User: I have an antibody Fv and its target, a DUF3173 domain-containing protein from Bacillota, possibly just one domain of it.

Target: MITLFIEGRYMITVTKKDLIALGYGPSFSSDIIRQAKILMIERGHTYYQSRKLDRVPKEAVEEILGIKLPDEQNQ

Starting design: VH: QVQLQQSGAELVRPGTSVKVSCKASGYTFTDYRMEWIKQRPGQGLEWIGVINPIIGITNYNEKFRVKATLTADKSSSTAYMQLSSLTSDDSAVYFCARFLLRYWGQGTLVTVSA VL: DIVMTQAAPSVPVTPGESVSISCRSSKSVFRSPDFTNLFWFLQRPGQSPQVLIYRISNRASGVPDRFSGSGSGTAFTLRISRVEAEDVGVYYCMQGTEYPYTFGSGTRLEIK

Backbone model:
């Protein structure tokens, strides 16, 4: 997971590869990223409408899953 | 347009189970989580839990973890909630609601009566 | 569990007046601005709840601008300017930040 500057904020971001590394299956990981993009679009962030974008906020994934993901900076 | 159509009212006996359905239309069912909410007369609103229909992950309010079982059928775009070991405390209106709680079903009245 | 408290069970109002409905949480419901999920709902008699406000202060689609939300940390307010007869019903706050999601007990808006 890496921290990026998006829409005037720093945020920790998550990709499909990050989710696979955490132990999620490839299909489930893809579905999680898709749902996280939809969440951000519904919250007014049109940045996430790009079909090629595969990186989403960590907090969006945490909301989709209902758990907190490991904090990258603790390593 | 988004619609959540719930199954009809249920009159059931104590100690039995009931299964409430919530059929979704007007959107891609697998793109959104589905939430369930209980409303007893005069008791306000209680969140039961949520299901992610494509991933299969559920998260329950611990108060309902034994009482309620959430499932989803992707092929029929239908979410289900089963309530077990019914008592009079389970008599309520039950709502399904799509993620962010913007769209609610019409509610299903469950009455548990001896 | 985060307890959401609406201290007033009812608020009488004359049409055209402005009212405020308060909600307090037992702990902070803050996350980052896009993920502080504090909602306000209206439930009219015989109907399903309807979202009015999401993320503290954002009006849902189709909600008149006389409804506004504010607050921070543990204290939140729904303000209704120029109350109309159609505004009667029960108003609930809800936190969707931490499982289990929890509702306030409701505040009934009544025409006096």
């Amino acid at each position: 997971m890496i921290t990026l500057f998006i829409e005037g904020r720093y945020m920790i971001t998550v990709t499909k590869k990050d989710l696979i590394a955490l132990g999620y299956g490839p299909s489930f990981s893809s579905d999680i990223i898709r749902q996280a993009k939809i969440l951000m679009i519904e919250r007014g962030h049109t940045y996430y409408q790009s079909r090629k974008l595969d990186r989403v906020p960590k907090e969006a994934v945490e909301e989709i899953l209902g758990i907190k993901l490991p904090d990258e900076q603790n390593q | 347009q988004v619609q959540l159509q719930q199954s009809g009212a249920e009159l059931v006996r104590p100690g039995t189970s009931v299964k409430v359905s919530c059929k979704a239309s007007g959107y891609t069912f697998t793109d959104y989580r589905m939430e369930w909410i209980k409303q007893r007369p005069g008791q306000g609103l209680e969140w039961i839990g949520v299901i992610n229909p494509i991933i299969g992950i559920t998260n329950y309010n611990e108060k309902f973890r034994v009482k309620a079982t959430l499932t989803a059928d992707k092929s029929s775009s239908t979410a289900y909630m089963q309530l077990s070991s019914l008592t009079s405390d389970d008599s309520a209106v039950y709502f399904c609601a799509r993620f962010l709680l913007r769209y609610w079903g019409q509610g299903t009245l469950v009455t548990v009566s001896a | 569990d985060i307890v959401m408290t609406q201290a007033a069970p009812s608020v009488p109002v004359t049409p055209g007046e402005s009212v405020s409905i308060s909600c307090r949480s037992s702990k902070s419901v803050f996350r980052s601005p896009d993920f502080t999920n504090l909602f306000w709902f209206l439930q009219r008699p015989g109907q399903s709840p309807q979202v009015l406000i999401y993320r503290i202060s954002n009006r849902a689609s189709g909600v008149p601008d006389r409804f506004s939300g504010s607050g921070s940390g543990t204290a939140f307010t729904l303000r209704i300017s120029r109350v109309e007869a159609e505004d009667v019903g029960v108003y609930y706050c809800m936190q969707g930040t931490e499982y289990p999601y929890t509702f306030g007990s409701g505040t009934r808006l009544e025409i006096k």

How does the Fv sit?

Model: It lies mainly across the target's helices. All structures and binding outcomes here are computed predictions, with no experiment behind them. Numbering is sequential along each chain; binder residues carry VH or VL, and unprefixed residues are the target's.

VH D31 and VH R98 form salt bridges with R34 and E42, VH Y32 hydrogen-bonds to E42, and VH N52 to Q35. VH I55 rests against F28 and I32, while VH R33 and VH F99 meet E63. VL F35 covers M40, E59 and A60, VL D34 hydrogen-bonds to H45, and VL R55 lies against the similarly charged R43.

User: Is the interaction likely to be reinforced by VH I55→Y + VL R55→K?

Model: No, it is likely undermined. VH Y55 keeps F28 and hydrogen-bonds to target D31, but gives up I32. VL K55 only grazes R43, and the bond from VL S32 to E59 disappears. The lost contacts may outweigh the gains, so the start remains the running best.

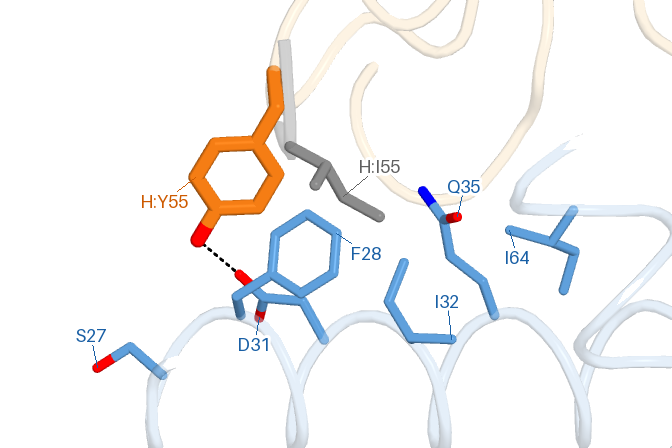
VH I55→Y near F28, D31 and I32, with the old side chain gray, the new one orange and target residues blue. The close-ups each come from a single predicted structure, whose polar contacts are dashed; only those that persist from model to model count as bonds in the text.

User: How does VH L100→P + VL D34→L + VL F35→Y compare with the running best in affinity?

Model: It is predicted to fall short. VH P100 gains contact with E42, VL L34 reaches I6, M11 and Y48, and VL Y35 hydrogen-bonds to R43 and E63. However, VH Y32 loses its bond to E42. With so much gained, the contacts don't readily explain the decline.

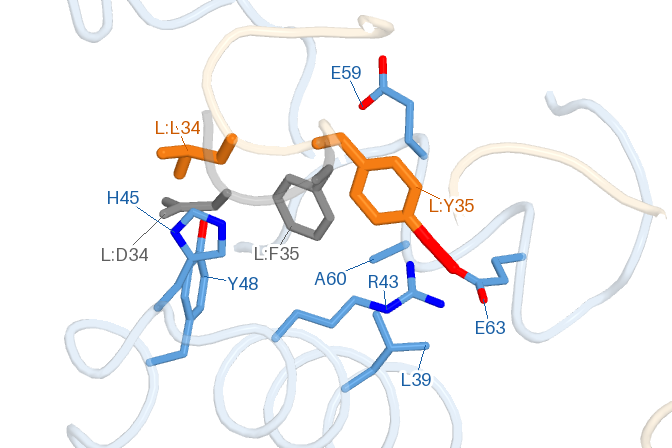
VL F35→Y and VL D34→L near R43, H45 and E63, with the old binder laid onto the new pose.

User: Is the VH N52→R + VL S32→R mutant a weaker or stronger partner?

Model: Weaker, the prediction suggests. VL R32 forms a salt bridge with E59, but VH R52 trades the Q35 hydrogen bond for contact with I64. VH R33 loses I64 and its bond to the E63 backbone, perhaps crowded by the new arginine.

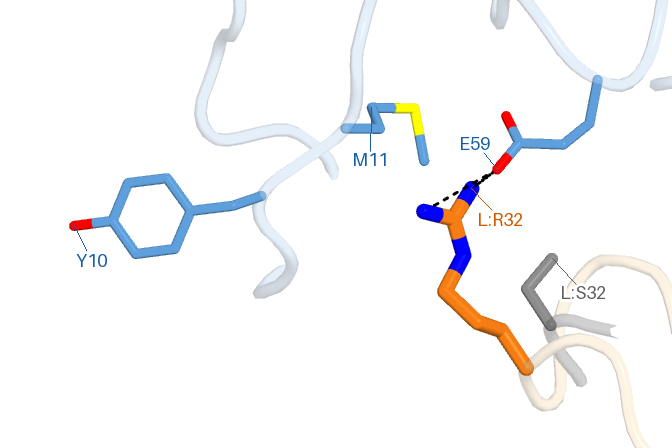
VL S32→R beside Y10, M11 and E59.

User: Is binding likely to be reinforced by VH D31→Y + VH L100→S + VL F35→S?

Model: No, it is predicted to weaken. VH Y31 still touches R34 but cannot form the salt bridge, and little VL S35 leaves M40, E59 and A60. VH S100 meets E42, apparently without making up for the lost charge pair and aromatic surface.

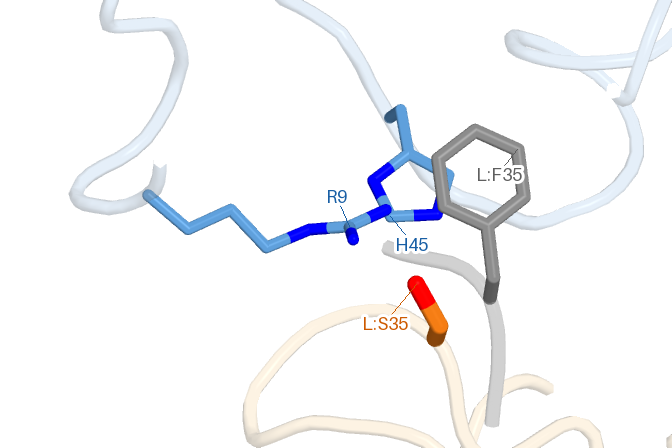
VL F35→S near R9 and H45, with the old binder laid onto the new pose.

User: How does VH D31→Y + VH N52→K compare with the running best?

Model: Its predicted affinity falls far short. The mutant has no reliable placement, so its contacts are unknown. The original residues bond to neighboring R34 and Q35, and disturbing both plausibly loosens the hold on that helix.

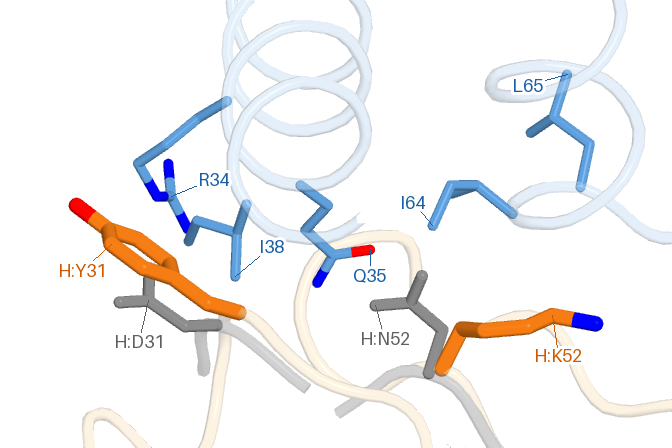
VH D31→Y and VH N52→K near R34, Q35 and I38, overlaid on the earlier pose.

User: Is VH D31→V + VH R98→N + VL R55→Y a weaker or stronger partner?

Model: Much weaker, by prediction, and its position on the target is uncertain. The mutations remove a positive charge beside R43, but also the charges that pair with R34 and E42, which may be the greater cost.

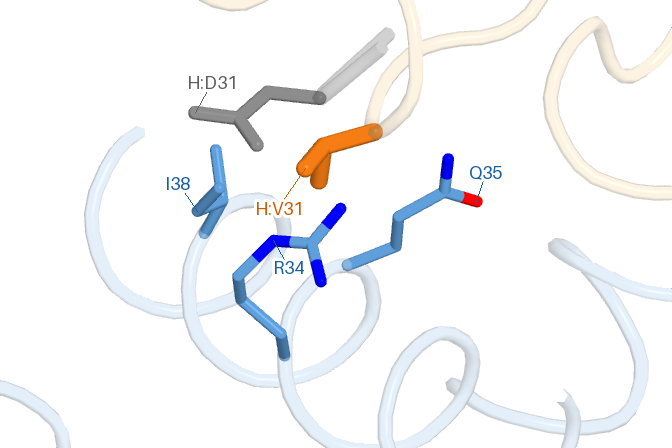
VH D31→V near R34, Q35 and I38, overlaid on the earlier pose.

User: Is the interaction likely to be reinforced by VH L100→F + VL N58→D?

Model: Yes, it is predicted to strengthen, and this becomes the running best. VH L100 only brushes R43 and E63, and neither new residue touches the target steadily. Elsewhere, VL D34 gains a salt bridge with R9 as VL P33 eases away from it. The benefit may be indirect, and neither mutation can be credited alone.

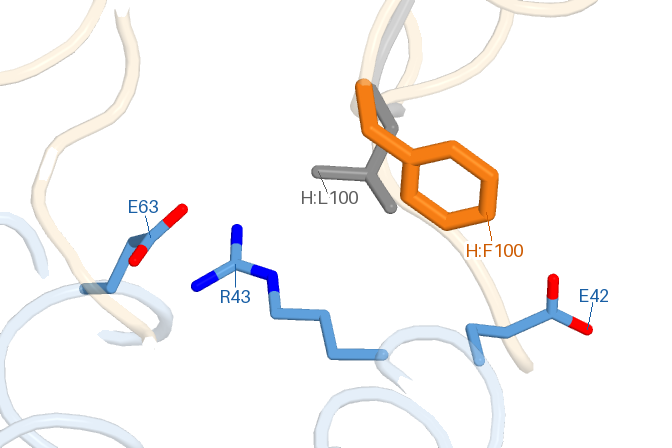
VH L100→F with E42, R43 and E63.

User: How does VH I55→Y + VH N59→D + VL R55→G compare with that design?

Model: It is predicted to fall far short. Tyrosine again exchanges I32 for a bond to target D31, VL G55 has no side chain to lay against R43, and VH D59 stays peripheral. Reduced packing may be responsible, despite a salt bridge gained between VL R31 and E63.

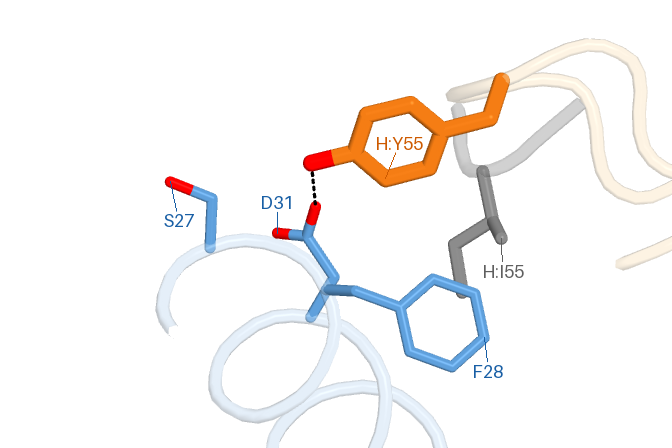
VH I55→Y near S27, F28 and D31, with the old binder laid onto the new pose.

User: Is VH R33→H + VH N52→D + VL F35→K a weaker or stronger partner?

Model: Far weaker, as modelled, with no dependable pose. The mutations replace the hydrogen-bond partners of Q35 and the E63 backbone, and put a charge where a ring covers M40. Any of these could contribute.

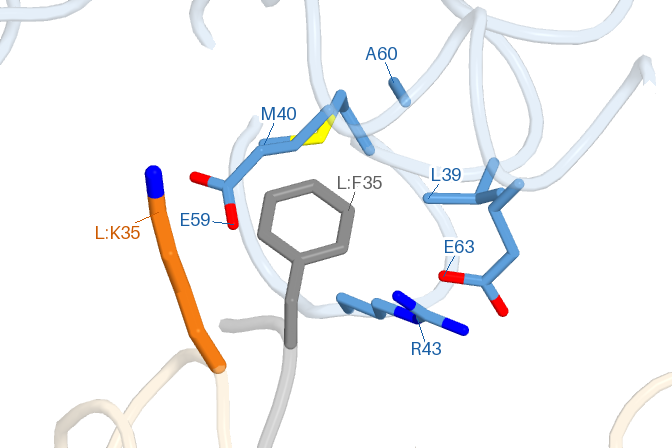
VL F35→K near M40, E59 and A60, overlaid on the earlier pose.

User: Is binding likely to be reinforced by VH D31→S + VH I55→V + VL F35→M?

Model: No, it is expected to suffer badly. No trustworthy arrangement emerges. Serine lacks the charge for R34, valine offers less surface to F28 and I32, and methionine lacks the flat ring that covers M40, so several losses may add up.

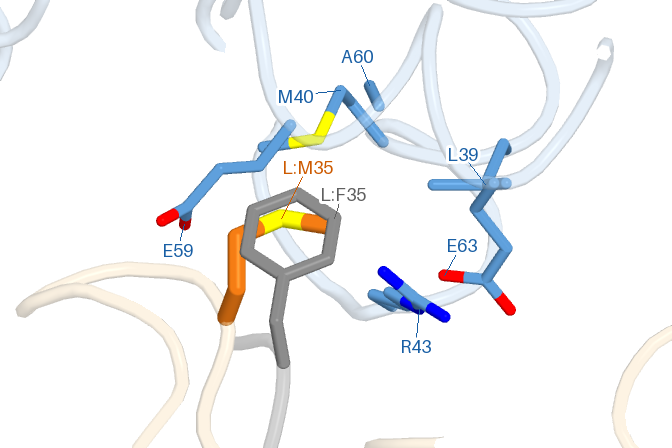
VL F35→M with M40, E59 and A60.

User: How does VL D34→Y + VL Y99→F + VL Y101→F compare in affinity?

Model: It is computed to fall well below the running best. VL Y34 still lies against R9 and H45, but loses the salt bridge to one and the hydrogen bond to the other. VL F99 keeps G66, and VL position 101 still makes no steady contact, leaving the lost aspartate as the likeliest cause.

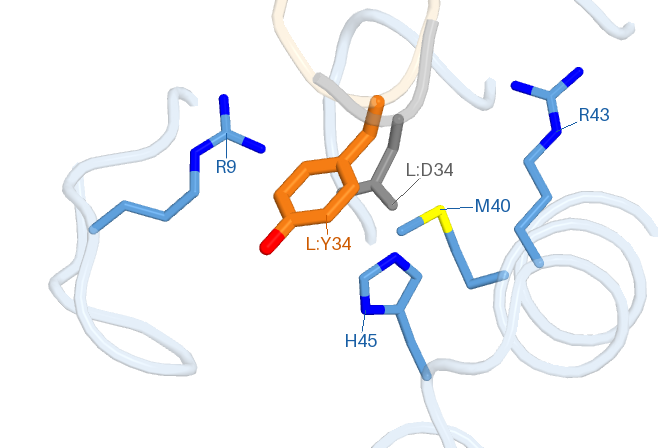
VL D34→Y among R9, R43 and H45.

User: Is VH D31→Y + VH I57→V + VH N59→Q a weaker or stronger partner?

Model: Much weaker in the prediction, which cannot place it securely. In the running best, VH D31 pairs with R34, VH I57 touches F28, and VH N59 hardly reaches the target. Losing the charge pair is again a plausible cause.

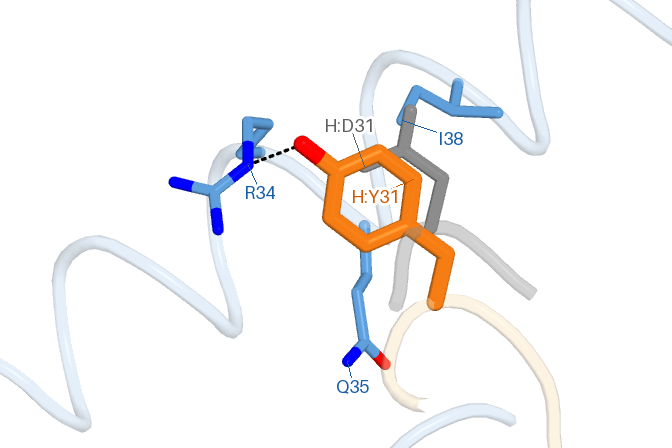
VH D31→Y with R34, Q35 and I38.

User: Is the interaction likely to be reinforced by VH Y32→E + VH I57→L + VL R55→I?

Model: No, it is likely undermined severely. VH E32 loses the tyrosine's contacts with I38 and E42, possibly through repulsion by E42. Its neighbors VH T30 and VH D31 also let go of that helix. VH L57 shifts from F28 to L65, while VL I55 stays against R43.

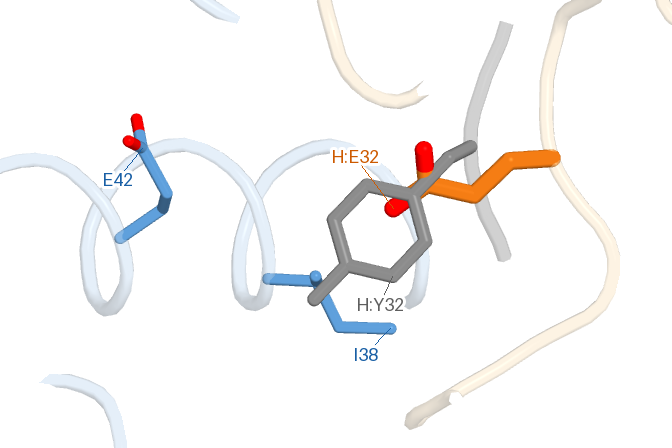
VH Y32→E with I38 and E42.

User: How does VH I54→Y + VH I55→V + VH F100→L compare with the running best?

Model: It is predicted to trail by a wide margin, and its pose is unresolved. The two isoleucines cover target D31, F28 and I32, a fit that resizing both may spoil. The third mutation also reverses half of the pair adopted earlier.

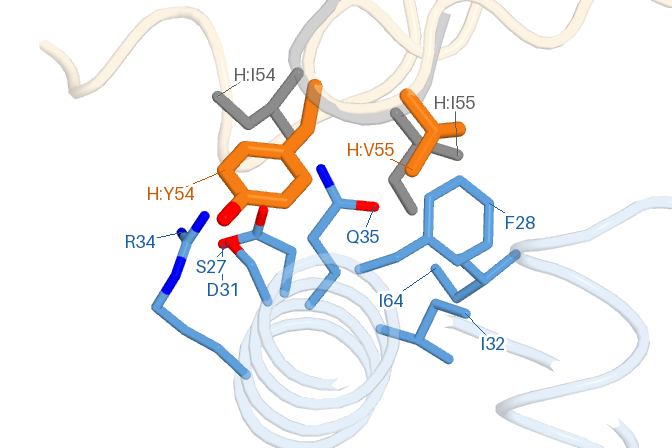
VH I54→Y and VH I55→V near F28, D31 and I32, overlaid on the earlier pose.

User: Is VH F100→I + VL P33→G a weaker or stronger partner?

Model: Weaker, as modelled. Neither position makes much contact before or after. However, VL D34 loses its R9 salt bridge and its packing against H45, and VH Y32 loses its E42 bond. Replacing rigid proline with glycine may loosen the loop that presents VL D34.

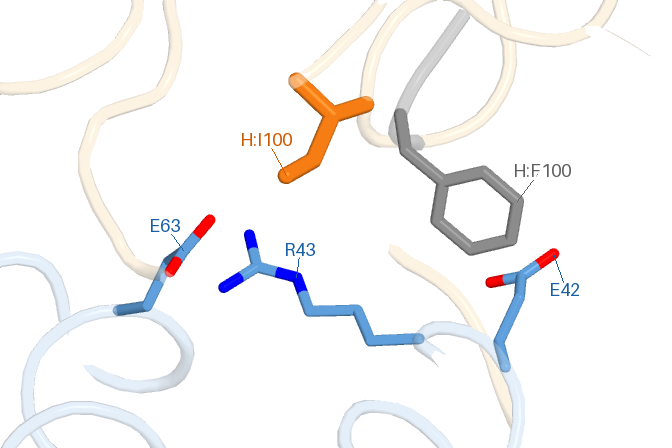
VH F100→I with E42, R43 and E63.

User: Is binding likely to be reinforced by VH D31→I + VH I57→R?

Model: No, a large drop is predicted. Isoleucine cannot pair with R34, and arginine brings a charge to the position beside F28. Both explanations are tentative because the mutant has no convincing placement.

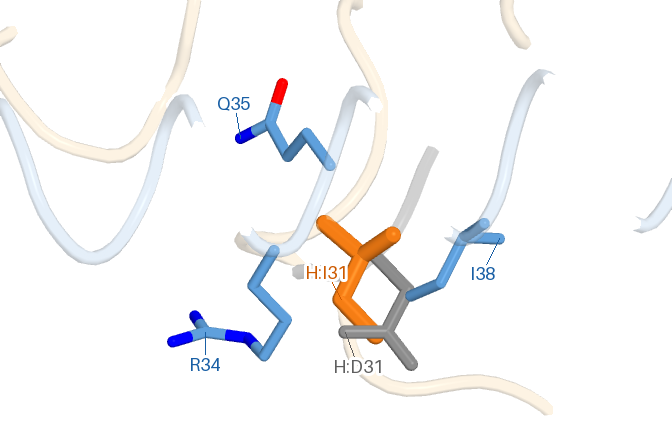
VH D31→I with R34, Q35 and I38.

User: How does VH I54→V + VL R31→S + VL F35→W compare in affinity?

Model: It is expected to fall far short, with a pose too uncertain to read. Valine trims the side chain against target D31, and serine removes a charge near E59. Tryptophan may be too bulky for the site at M40 and A60.

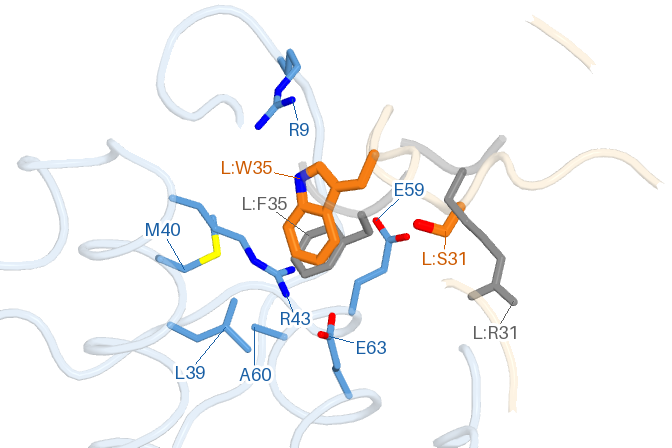
VL F35→W and VL R31→S near M40, E59 and A60, overlaid on the earlier pose.

User: Is VH I55→L + VH F99→M + VH F100→S a weaker or stronger partner?

Model: Stronger, the prediction suggests, so it becomes the running best. VH L55 keeps both F28 and I32. VH M99 exchanges charged E63 for L39 and I64, plausibly better company for a nonpolar side chain. VH S100 hydrogen-bonds to E42 as VH Y32 loses that bond. The same serine appears in an earlier losing mutant, so the credit belongs to the combination.

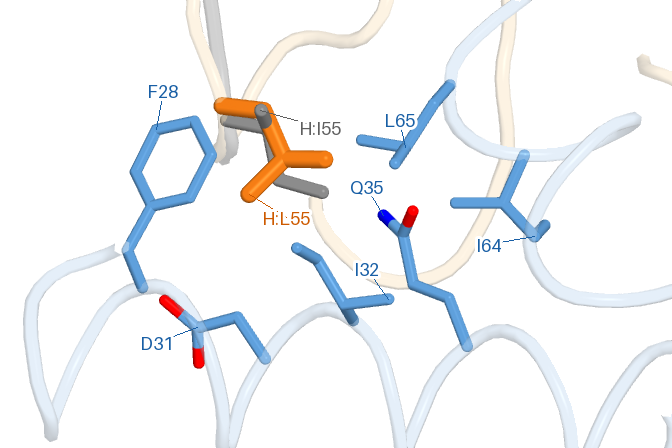
VH I55→L with F28, I32 and I64.

User: Which design is best overall?

Model: It is the one carrying VH I55→L + VH F99→M + VH L100→S + VL N58→D relative to the start. Its predicted binding is far better than the starting design's, though the modelled interface is only moderately confident.

Final design: VH: QVQLQQSGAELVRPGTSVKVSCKASGYTFTDYRMEWIKQRPGQGLEWIGVINPILGITNYNEKFRVKATLTADKSSSTAYMQLSSLTSDDSAVYFCARMSLRYWGQGTLVTVSA VL: DIVMTQAAPSVPVTPGESVSISCRSSKSVFRSPDFTNLFWFLQRPGQSPQVLIYRISDRASGVPDRFSGSGSGTAFTLRISRVEAEDVGVYYCMQGTEYPYTFGSGTRLEIK

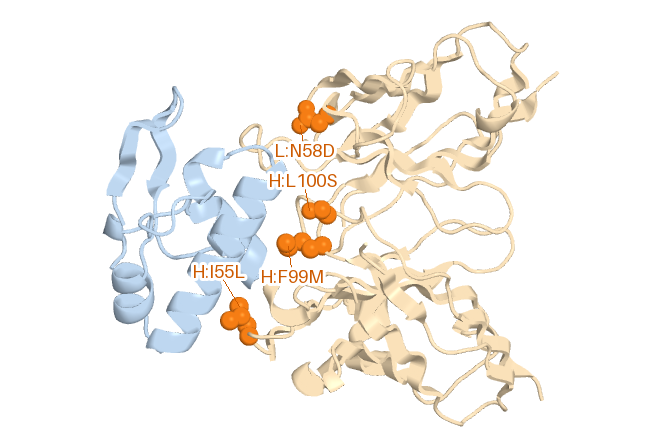
The final complex, with the target pale blue, the binder pale orange and side chains that differ from the start as orange spheres.

User: What does this target want from a binder?

Model: The predictions favor matched polar partners: aspartate at VH 31 for R34, asparagine at VH 52 for Q35, arginine at VH 98 for E42, arginine at VH 33 for the E63 backbone, and aspartate at VL 34 for R9 and H45.

Around these, they favor phenylalanine at VL 35 over M40 and A60, tyrosine at VH 32 against I38, and leucine or isoleucine at VH 55 spanning F28 and I32. Methionine at VH 99, reaching L39 and I64, does well alongside serine at VH 100, bonding to E42.

They disfavor neutralizing either aspartate, putting a charge at VH 32 or VH 52, replacing VL F35, and using tyrosine or valine at VH 55. Because every mutant combines several mutations, each single-position preference remains an inference.